# Tuning a minibinder against a putative pre-16S rRNA nuclease

The site on this putative pre-16S rRNA nuclease from Porphyromonas gingivalis mixes oily side chains with charged ones. A binder has to cover the former without stranding the latter away from water and from a partner.

Target: MGRILAIDYGRKRTGLAVTDPLKIIPGGLTTVPTHTLLDFLRDYVSREPVERFVLGLPRRMNYEESESMTYIRPFAVKLAQAFPSIPITYVDERFTSRMAQRTILEAGIGKMKRRDKALVDEVSAVIILQSYLDNPDR

Starting binder, a helical protein of 63 residues: SEEKREVLRLLLIYYIFYRRGHYEAAEEIWEYLEKRNPREIRYFRDYPYTADPLKAMIEFMLQ

The predicted pose of the binder on its target:
Amino acid sequence: MGRILAIDYGRKRTGLAVTDPLKIIPGGLTTVPTHTLLDFLRDYVSREPVERFVLGLPRRMNYEESESMTYIRPFAVKLAQAFPSIPITYVDERFTSRMAQRTILEAGIGKMKRRDKALVDEVSAVIILQSYLDNPDR
Amino acid sequence: SEEKREVLRLLLIYYIFYRRGHYEAAEEIWEYLEKRNPREIRYFRDYPYTADPLKAMIEFMLQ
């Protein structure tokens, strides 16, 4: 039993979110440079039990979803090799917010895209983790 | 419940904005929560000033 850790993988920056040990609260963790990601995860897992990784599939507004998979698939392989006992679940990252809260979330995120990219990455990881926890079939 | 999940989603994002110093954006989220979920948000009246906000969130969800 352990935490669930969500990854919003990007070529340059990766946003991370993690639950408490009871898997109730999907909290933001940090954003790291992607080239440091596996070292960060090795250190984190050595200190905190992680039961599952959740890897977001890219949110694309056009036909480029297959291109994003060309860099995410090699990462997923490396992740599984580095942590063979921790399963990986994939989550489709399309906007999954309920309609009622969607406008306020989009306004806040939109304001931050120019001012604080690391915040946007961290929030995206939280949204991925929330989507996993909200899925009754998980 | 779905109402609790909605409050939690926005509160977690509020916390990220607040922690990173984006107070005006965080306050907009808080005002939305007060308007739509006044009963639920009362658990967090002094947030982020509570001594243990994670514990408060866990207790909120376990009720």
């Amino acid at each position: 039993m352990g935490r669930i850790l969500a990854i919003d993988y990007g070529r340059k920056r990766t946003g991370l979110a993690v639950t408490d040990p009871l898997k109730i609260i999907p909290g933001g963790l940090t954003t790291v440079p992607t080239h440091t990601l596996l070292d960060f995860l090795r250190d984190y897992v050595s200190r905190e039990p992680v039961e599952r990784f959740v890897l977001g599939l890219p949110r694309r507004m056009n036909y480029e979803e297959s291109e994003s998979m060309t860099y995410i698939r090699p990462f997923a392989v490396k992740l599984a090799q580095a942590f063979p006992s921790i399963p990986i679940t994939y989550v489709d990252e399309r906007f999954t917010s309920r309609m009622a809260q969607r406008t306020i979330l989009e306004a806040g995120i939109g304001k931050m895209k120019r001012r604080d990219k690391a915040l946007v990455d961290e929030v995206s990881a939280v949204i991925i983790l929330q989507s996993y926890l909200d899925n009754p079939d998980r | 419940s779905e109402e609790k999940r909605e409050v939690l989603r926005l509160l977690l994002i509020y916390y990220i904005f607040y922690r990173r110093g984006h107070y005006e954006a965080a306050e907009e989220i808080w005002e939305y929560l007060e308007k739509r979920n006044p009963r639920e948000i009362r658990y967090f009246r002094d947030y982020p000033y509570t001594a243990d906000p994670l514990k408060a969130m866990i207790e909120f969800m376990l009720q």

All structures and outcomes below are model predictions, untested by experiment. In each round, a script swapped binder residues in the best design so far, called the parent.

## Round 1: leucine 8 to valine, methionine 57 to leucine

Leu8 in the binder's first helix and Met57 in its fourth both rested on target Ile25. Owing to these swaps, the complex was predicted to weaken sharply. No reliable pose emerged; the shorter side chains may have left Ile25 poorly covered.

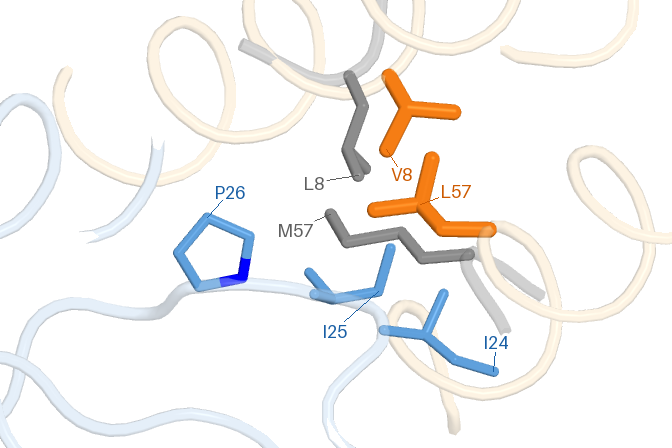
Leucine 8 to valine and methionine 57 to leucine near target Ile25, with old side chains gray, new ones orange and target residues blue. Throughout, dashed lines are the polar contacts of just the one model drawn; only those that persist from model to model count as bonds in the text.

## Round 2: leucine 8 to arginine, tyrosine 32 to alanine

Leu8 touched target Ile25, while Tyr32, in the second helix, met target Ile104 and hydrogen-bonded to the Ala100 backbone. Predicted affinity fell steeply, with no dependable pose. Charge beside an oily residue or the missing ring could have been responsible.

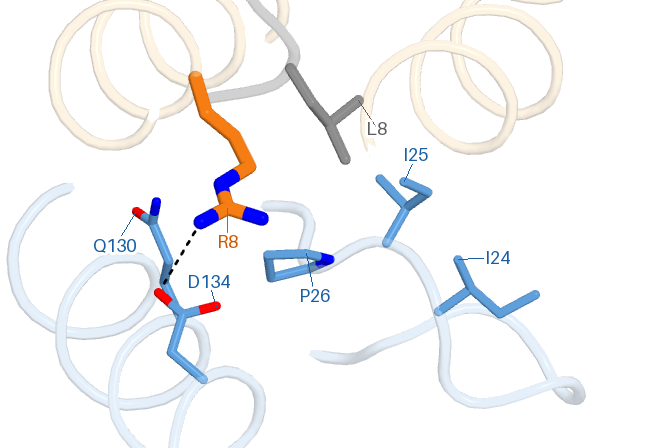
Leucine 8 to arginine near target Ile24, Ile25 and Pro26.

## Round 3: arginine 9 to phenylalanine

Arg9, in the first helix, touched target Gln101 and Gln130 and formed a salt bridge with Asp134, but lay near positive Arg98. The variant was predicted to associate more readily and became the parent. Phe9 met target Ala100, Thr103, Ile127 and Gln130, and binder Leu10 changed partners. Nonpolar packing and relief from repulsion probably outweighed the lost bridge.

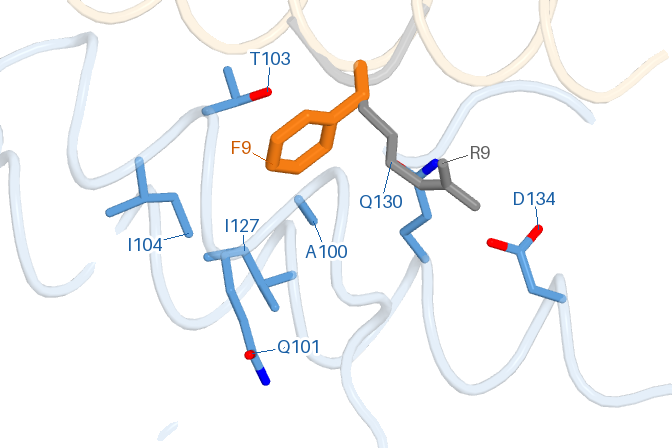
Arginine 9 to phenylalanine among target Ala100, Thr103, Ile127 and Gln130.

## Round 4: arginine 20 to isoleucine, methionine 57 to phenylalanine

Arg20, ending the first helix, paired with target Asp116 and touched Ala118 and Leu119; Met57 covered target Ile25. The model suggested far lower affinity and could not place the binder confidently. Isoleucine offered Asp116 no polar partner, and phenylalanine may have crowded Ile25.

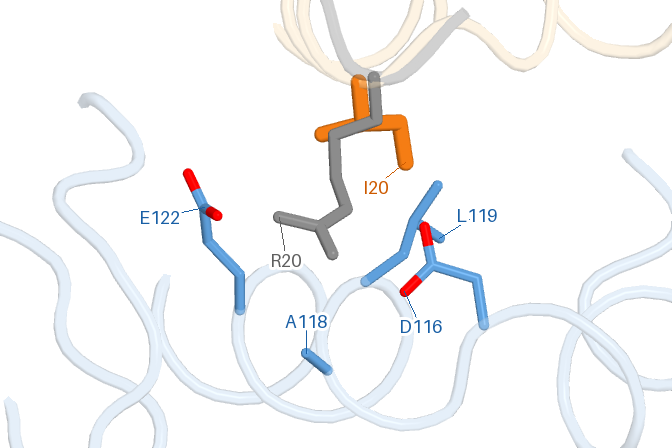
Arginine 20 to isoleucine, laid onto the parent's pose, near target Asp116 and Leu119.

## Round 5: phenylalanine 9 to tyrosine

Phe9 lay against target Ala100, Thr103, Ile127 and Gln130. With this swap, predicted binding worsened greatly, and the pose became uncertain. Tyrosine adds only a hydroxyl, which perhaps lacked room or a hydrogen-bonding partner.

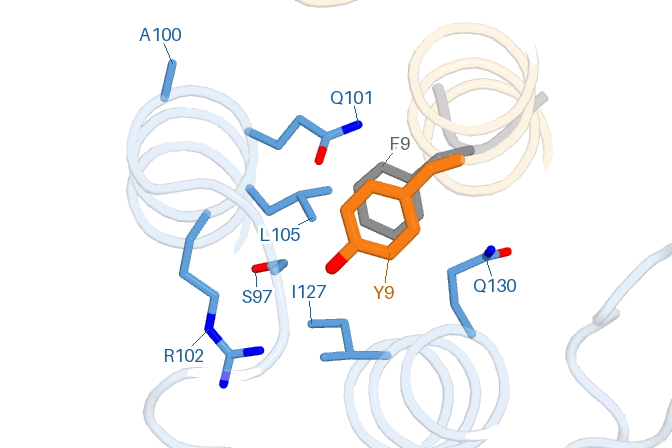
Phenylalanine 9 to tyrosine near target Ala100, Ile127 and Gln130.

## Round 6: tyrosine 32 to phenylalanine

In this parent, Tyr32 touched and hydrogen-bonded to target Glu106. The modelled complex stayed about as strong, so the parent was kept. Phe32 retained the packing, suggesting that the hydrogen bond added little.

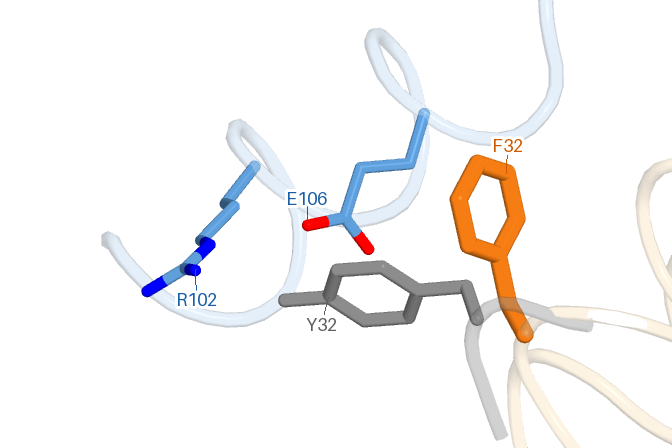
Tyrosine 32 to phenylalanine near target Arg102 and Glu106.

## Round 7: arginine 20 to leucine, tyrosine 32 to glutamine

Arg20 paired with target Asp116, and Tyr32 leaned on target Glu106. As a result of these swaps, computed affinity decreased drastically, and no credible pose remained. Another oily residue facing Asp116 was a plausible cause, but so was losing the ring at 32.

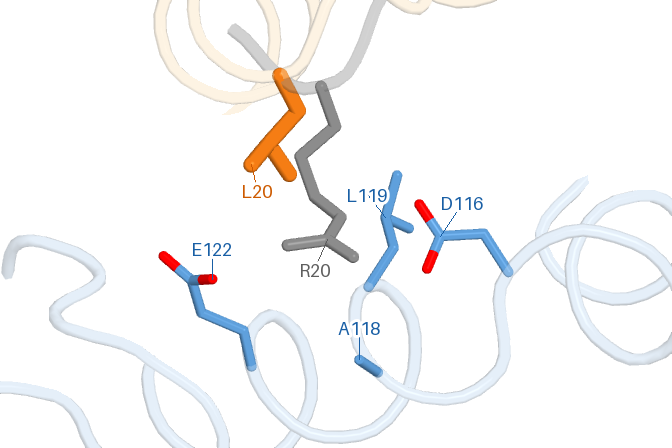
Arginine 20 to leucine, laid onto the parent's pose, near target Asp116 and Leu119.

## Round 8: arginine 5 to glutamate, leucine 12 to methionine

Along the first helix, Arg5 paired with target Asp134 and Leu12 covered target Ile25 and Pro26. The variant was expected to associate about as readily as the parent, which stayed. Glu5 paired with target Arg98 but sat near negative Asp134; Met12 kept leucine's contacts and reached target Gly27. Gains and costs may have balanced.

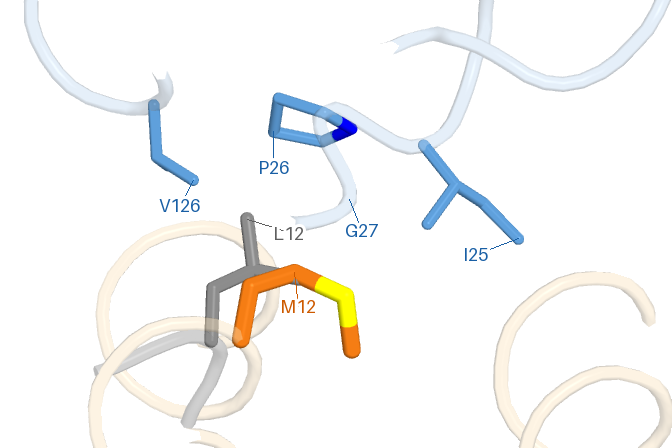
Leucine 12 to methionine beside target Ile25, Pro26 and Gly27.

## Round 9: arginine 20 to histidine, tyrosine 49 to proline

Arg20 bridged to target Asp116, whereas Tyr49, in a loop, made no lasting contact. The model suggested higher affinity, and both swaps were carried forward. His20 hydrogen-bonded to target Asp116 and Glu122 and still touched Leu119, though Tyr32 lost its hydrogen bond. Histidine's reach to both acids may have helped, as may loop stiffening by Pro49, which stayed off the interface.

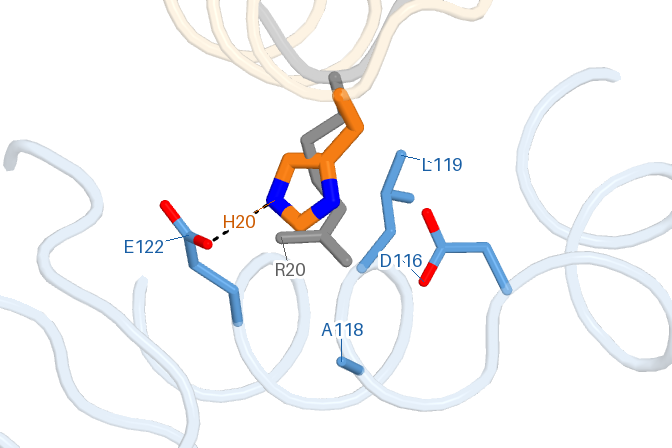
Arginine 20 to histidine among target Asp116, Leu119 and Glu122.

## Round 10: arginine 19 to glutamine, histidine 20 to lysine

Arg19 formed a salt bridge with target Glu122, and His20 hydrogen-bonded to that acid and Asp116. Predicted binding deteriorated badly, leaving no trustworthy pose. Glutamine lacked the charge, and flexible lysine may not have reproduced histidine's geometry.

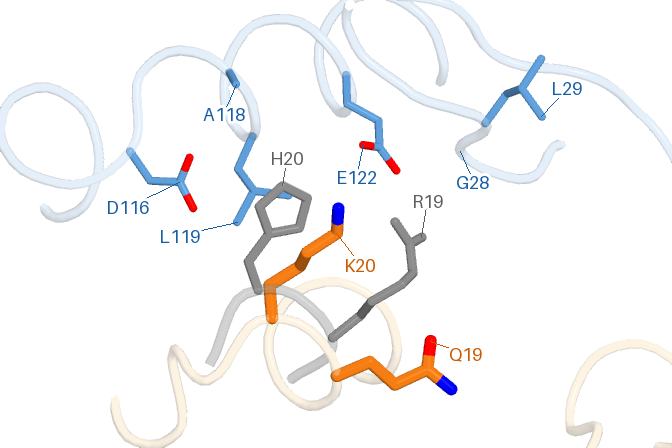
Arginine 19 to glutamine and histidine 20 to lysine near target Asp116 and Glu122.

## Round 11: glutamate 6 to threonine, methionine 57 to tyrosine

Glu6, in the first helix, had no steady partner; Met57 touched target Ile25. The complex was predicted to weaken severely and had no settled pose. Tyrosine may have fitted Ile25 poorly, or threonine may have destabilized the helix.

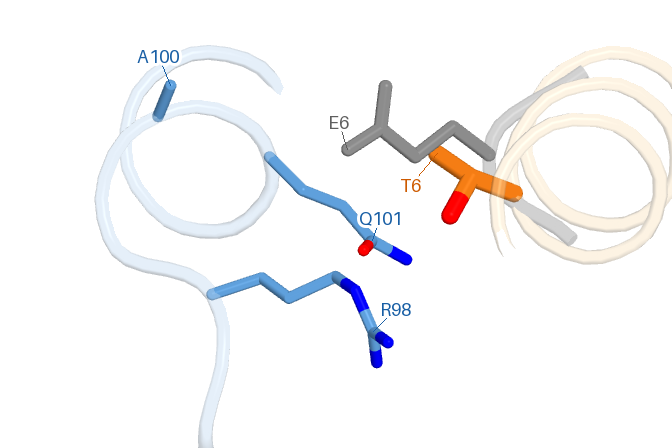
Glutamate 6 to threonine near target Arg98, Ala100 and Gln101.

## Round 12: leucine 12 to tryptophan

Leu12 sat against target Ile25 and Pro26. As a result of this swap, computed affinity plunged. The binder found no convincing position, probably because the rigid double ring was too bulky for a spot that had accepted methionine.

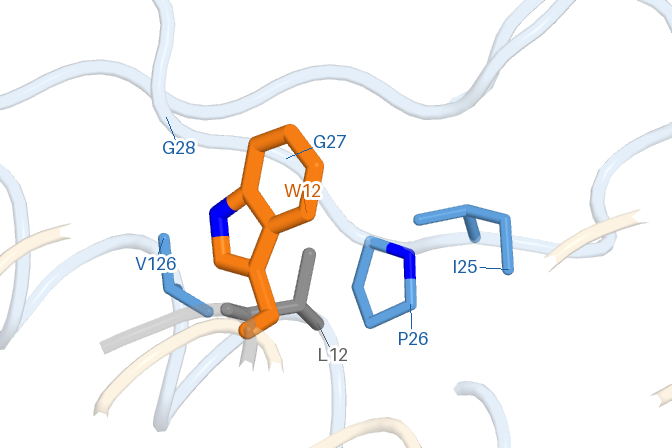
Leucine 12 to tryptophan beside target Ile25, Pro26 and Gly27.

## Round 13: arginine 19 to methionine, glutamate 28 to isoleucine

Arg19 paired with target Glu122, and second-helix Glu28 with target Lys111. The variant was predicted to associate far less readily. Met19 found no steady partner, Ile28 touched target Ala107 and Lys111, and His20 lost its bond to Asp116. New contacts elsewhere apparently could not replace the lost salt bridges.

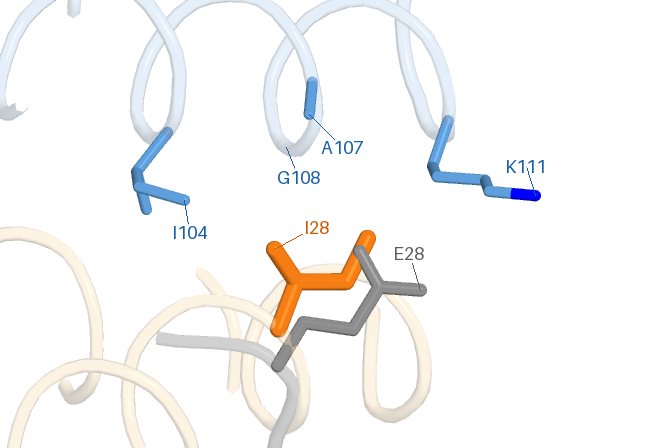
Glutamate 28 to isoleucine near target Ala107 and Lys111, with the old binder laid onto the new pose.

## Round 14: isoleucine 16 to tyrosine, tyrosine 32 to phenylalanine

Ile16, in the first helix, nestled against target Leu119, Glu122 and Val123; Tyr32 now touched target Ile104. The model suggested much lower affinity. Phe32 kept its contact, and Tyr16 reached target Gly28 and hydrogen-bonded to Glu122, but Arg19 and His20 lost their bonds to the target's acids. Since Phe32 alone had been neutral earlier, disruption by Tyr16 was the likelier cause.

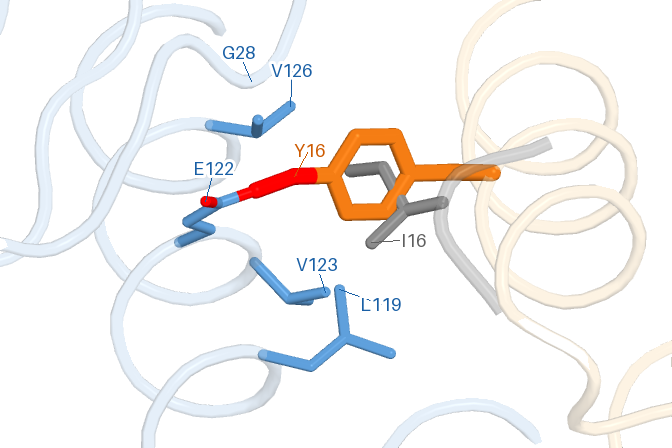
Isoleucine 16 to tyrosine among target Gly28, Leu119, Glu122 and Val123.

## Round 15: phenylalanine 9 to methionine, leucine 12 to phenylalanine

Phe9 now lay on target Leu105, Ile127 and Gln130, and Leu12 on target Ile25 and Pro26. Predicted binding worsened greatly, without a reliable pose. Both positions stayed nonpolar, so shape was probably at fault at one or both.

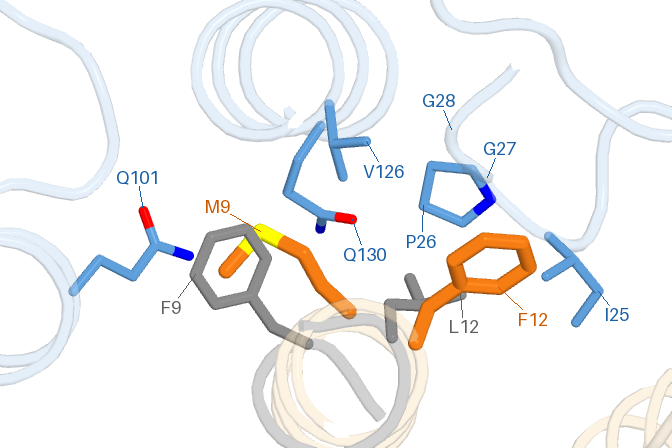
Phenylalanine 9 to methionine and leucine 12 to phenylalanine near target Ile25, Pro26 and Gln130.

## Round 16: tyrosine 15 to arginine, alanine 25 to glutamate

Tyr15, in the first helix, had no lasting contact, and Ala25, in the second, only grazed target Met112. Owing to these swaps, the modelled complex strengthened, and both were kept. Glu25 packed against Met112 and formed a salt bridge with target Arg115. That plausibly explained the gain, although Arg15, still without a partner, could have helped indirectly.

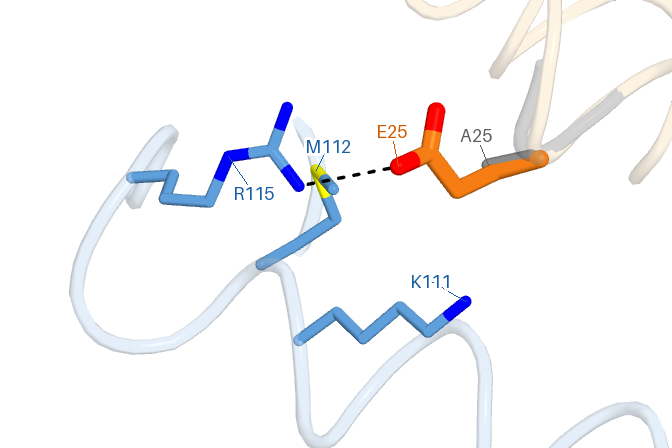
Alanine 25 to glutamate near target Lys111, Met112 and Arg115.

## Round 17: isoleucine 16 to valine

Ile16 touched target Leu119, Glu122 and Val123. Predicted affinity roughly held, and the parent stayed. Val16 kept only Glu122, while binder Ile58 reached target Leu22. A slightly smaller side chain seemed easier to accommodate here than a larger one.

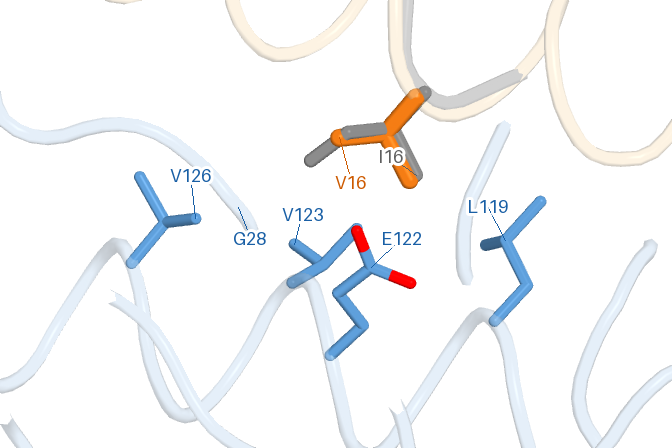
Isoleucine 16 to valine near target Leu119, Glu122 and Val123.

## Round 18: leucine 12 to glutamate

Leu12 covered target Ile25 and Pro26. The variant was expected to associate less readily and was set aside. Glu12 touched target Gly27 and hydrogen-bonded to the Gly28 backbone, but both it and Leu8 left Ile25. The hydrogen bond probably did not repay the lost nonpolar packing.

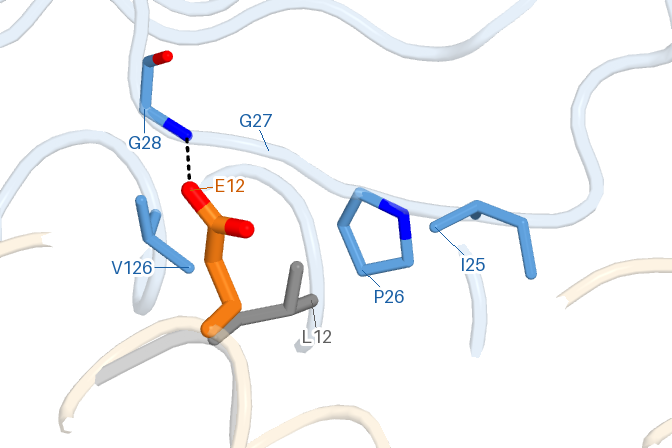
Leucine 12 to glutamate near target Ile25, Gly27 and Gly28.

## The final design

The best design came from round 16 and was predicted to bind far better than the start, with a confidently modelled interface. It carried Phe9, Arg15, His20, Glu25 and Pro49.

Final binder: SEEKREVLFLLLIYRIFYRHGHYEEAEEIWEYLEKRNPREIRYFRDYPPTADPLKAMIEFMLQ

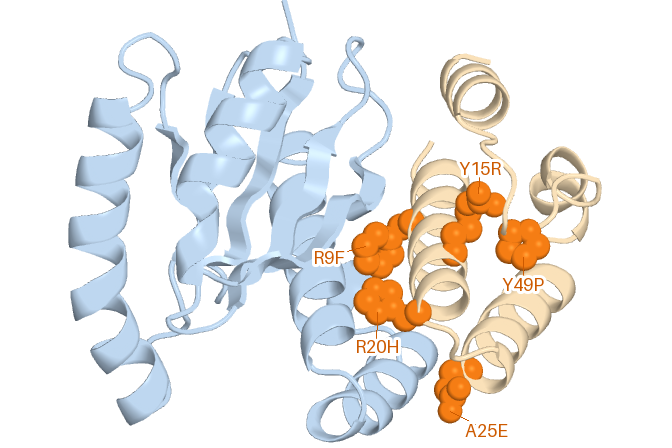
The final complex, with the target pale blue, the binder pale orange and side chains that differ from the start as orange spheres.

## What this target wants

The predictions favored a nonpolar face on the binder's first helix. Phe9 covered target Met99, Leu105, Val126 and Ile127, with Ile13 and Phe17 extending the packing. Position 12 suited leucine or methionine, and position 16 isoleucine or valine. Binder Leu8 and Met57 covered target Ile25; every variant changing them fared badly, though always with a second swap.

Around that face, the predictions favored complementary polar groups: binder Arg19 and His20 for target Glu122 and Asp116, Glu25 for target Arg115, and Glu28 for target Lys111. Position 32 accepted tyrosine or phenylalanine. The models argued against a hydroxyl on the ring at 9, bulky rings at 12 or 16, an acid at 12 and, on evidence from paired swaps only, oily replacements for the residues that met the target's charges.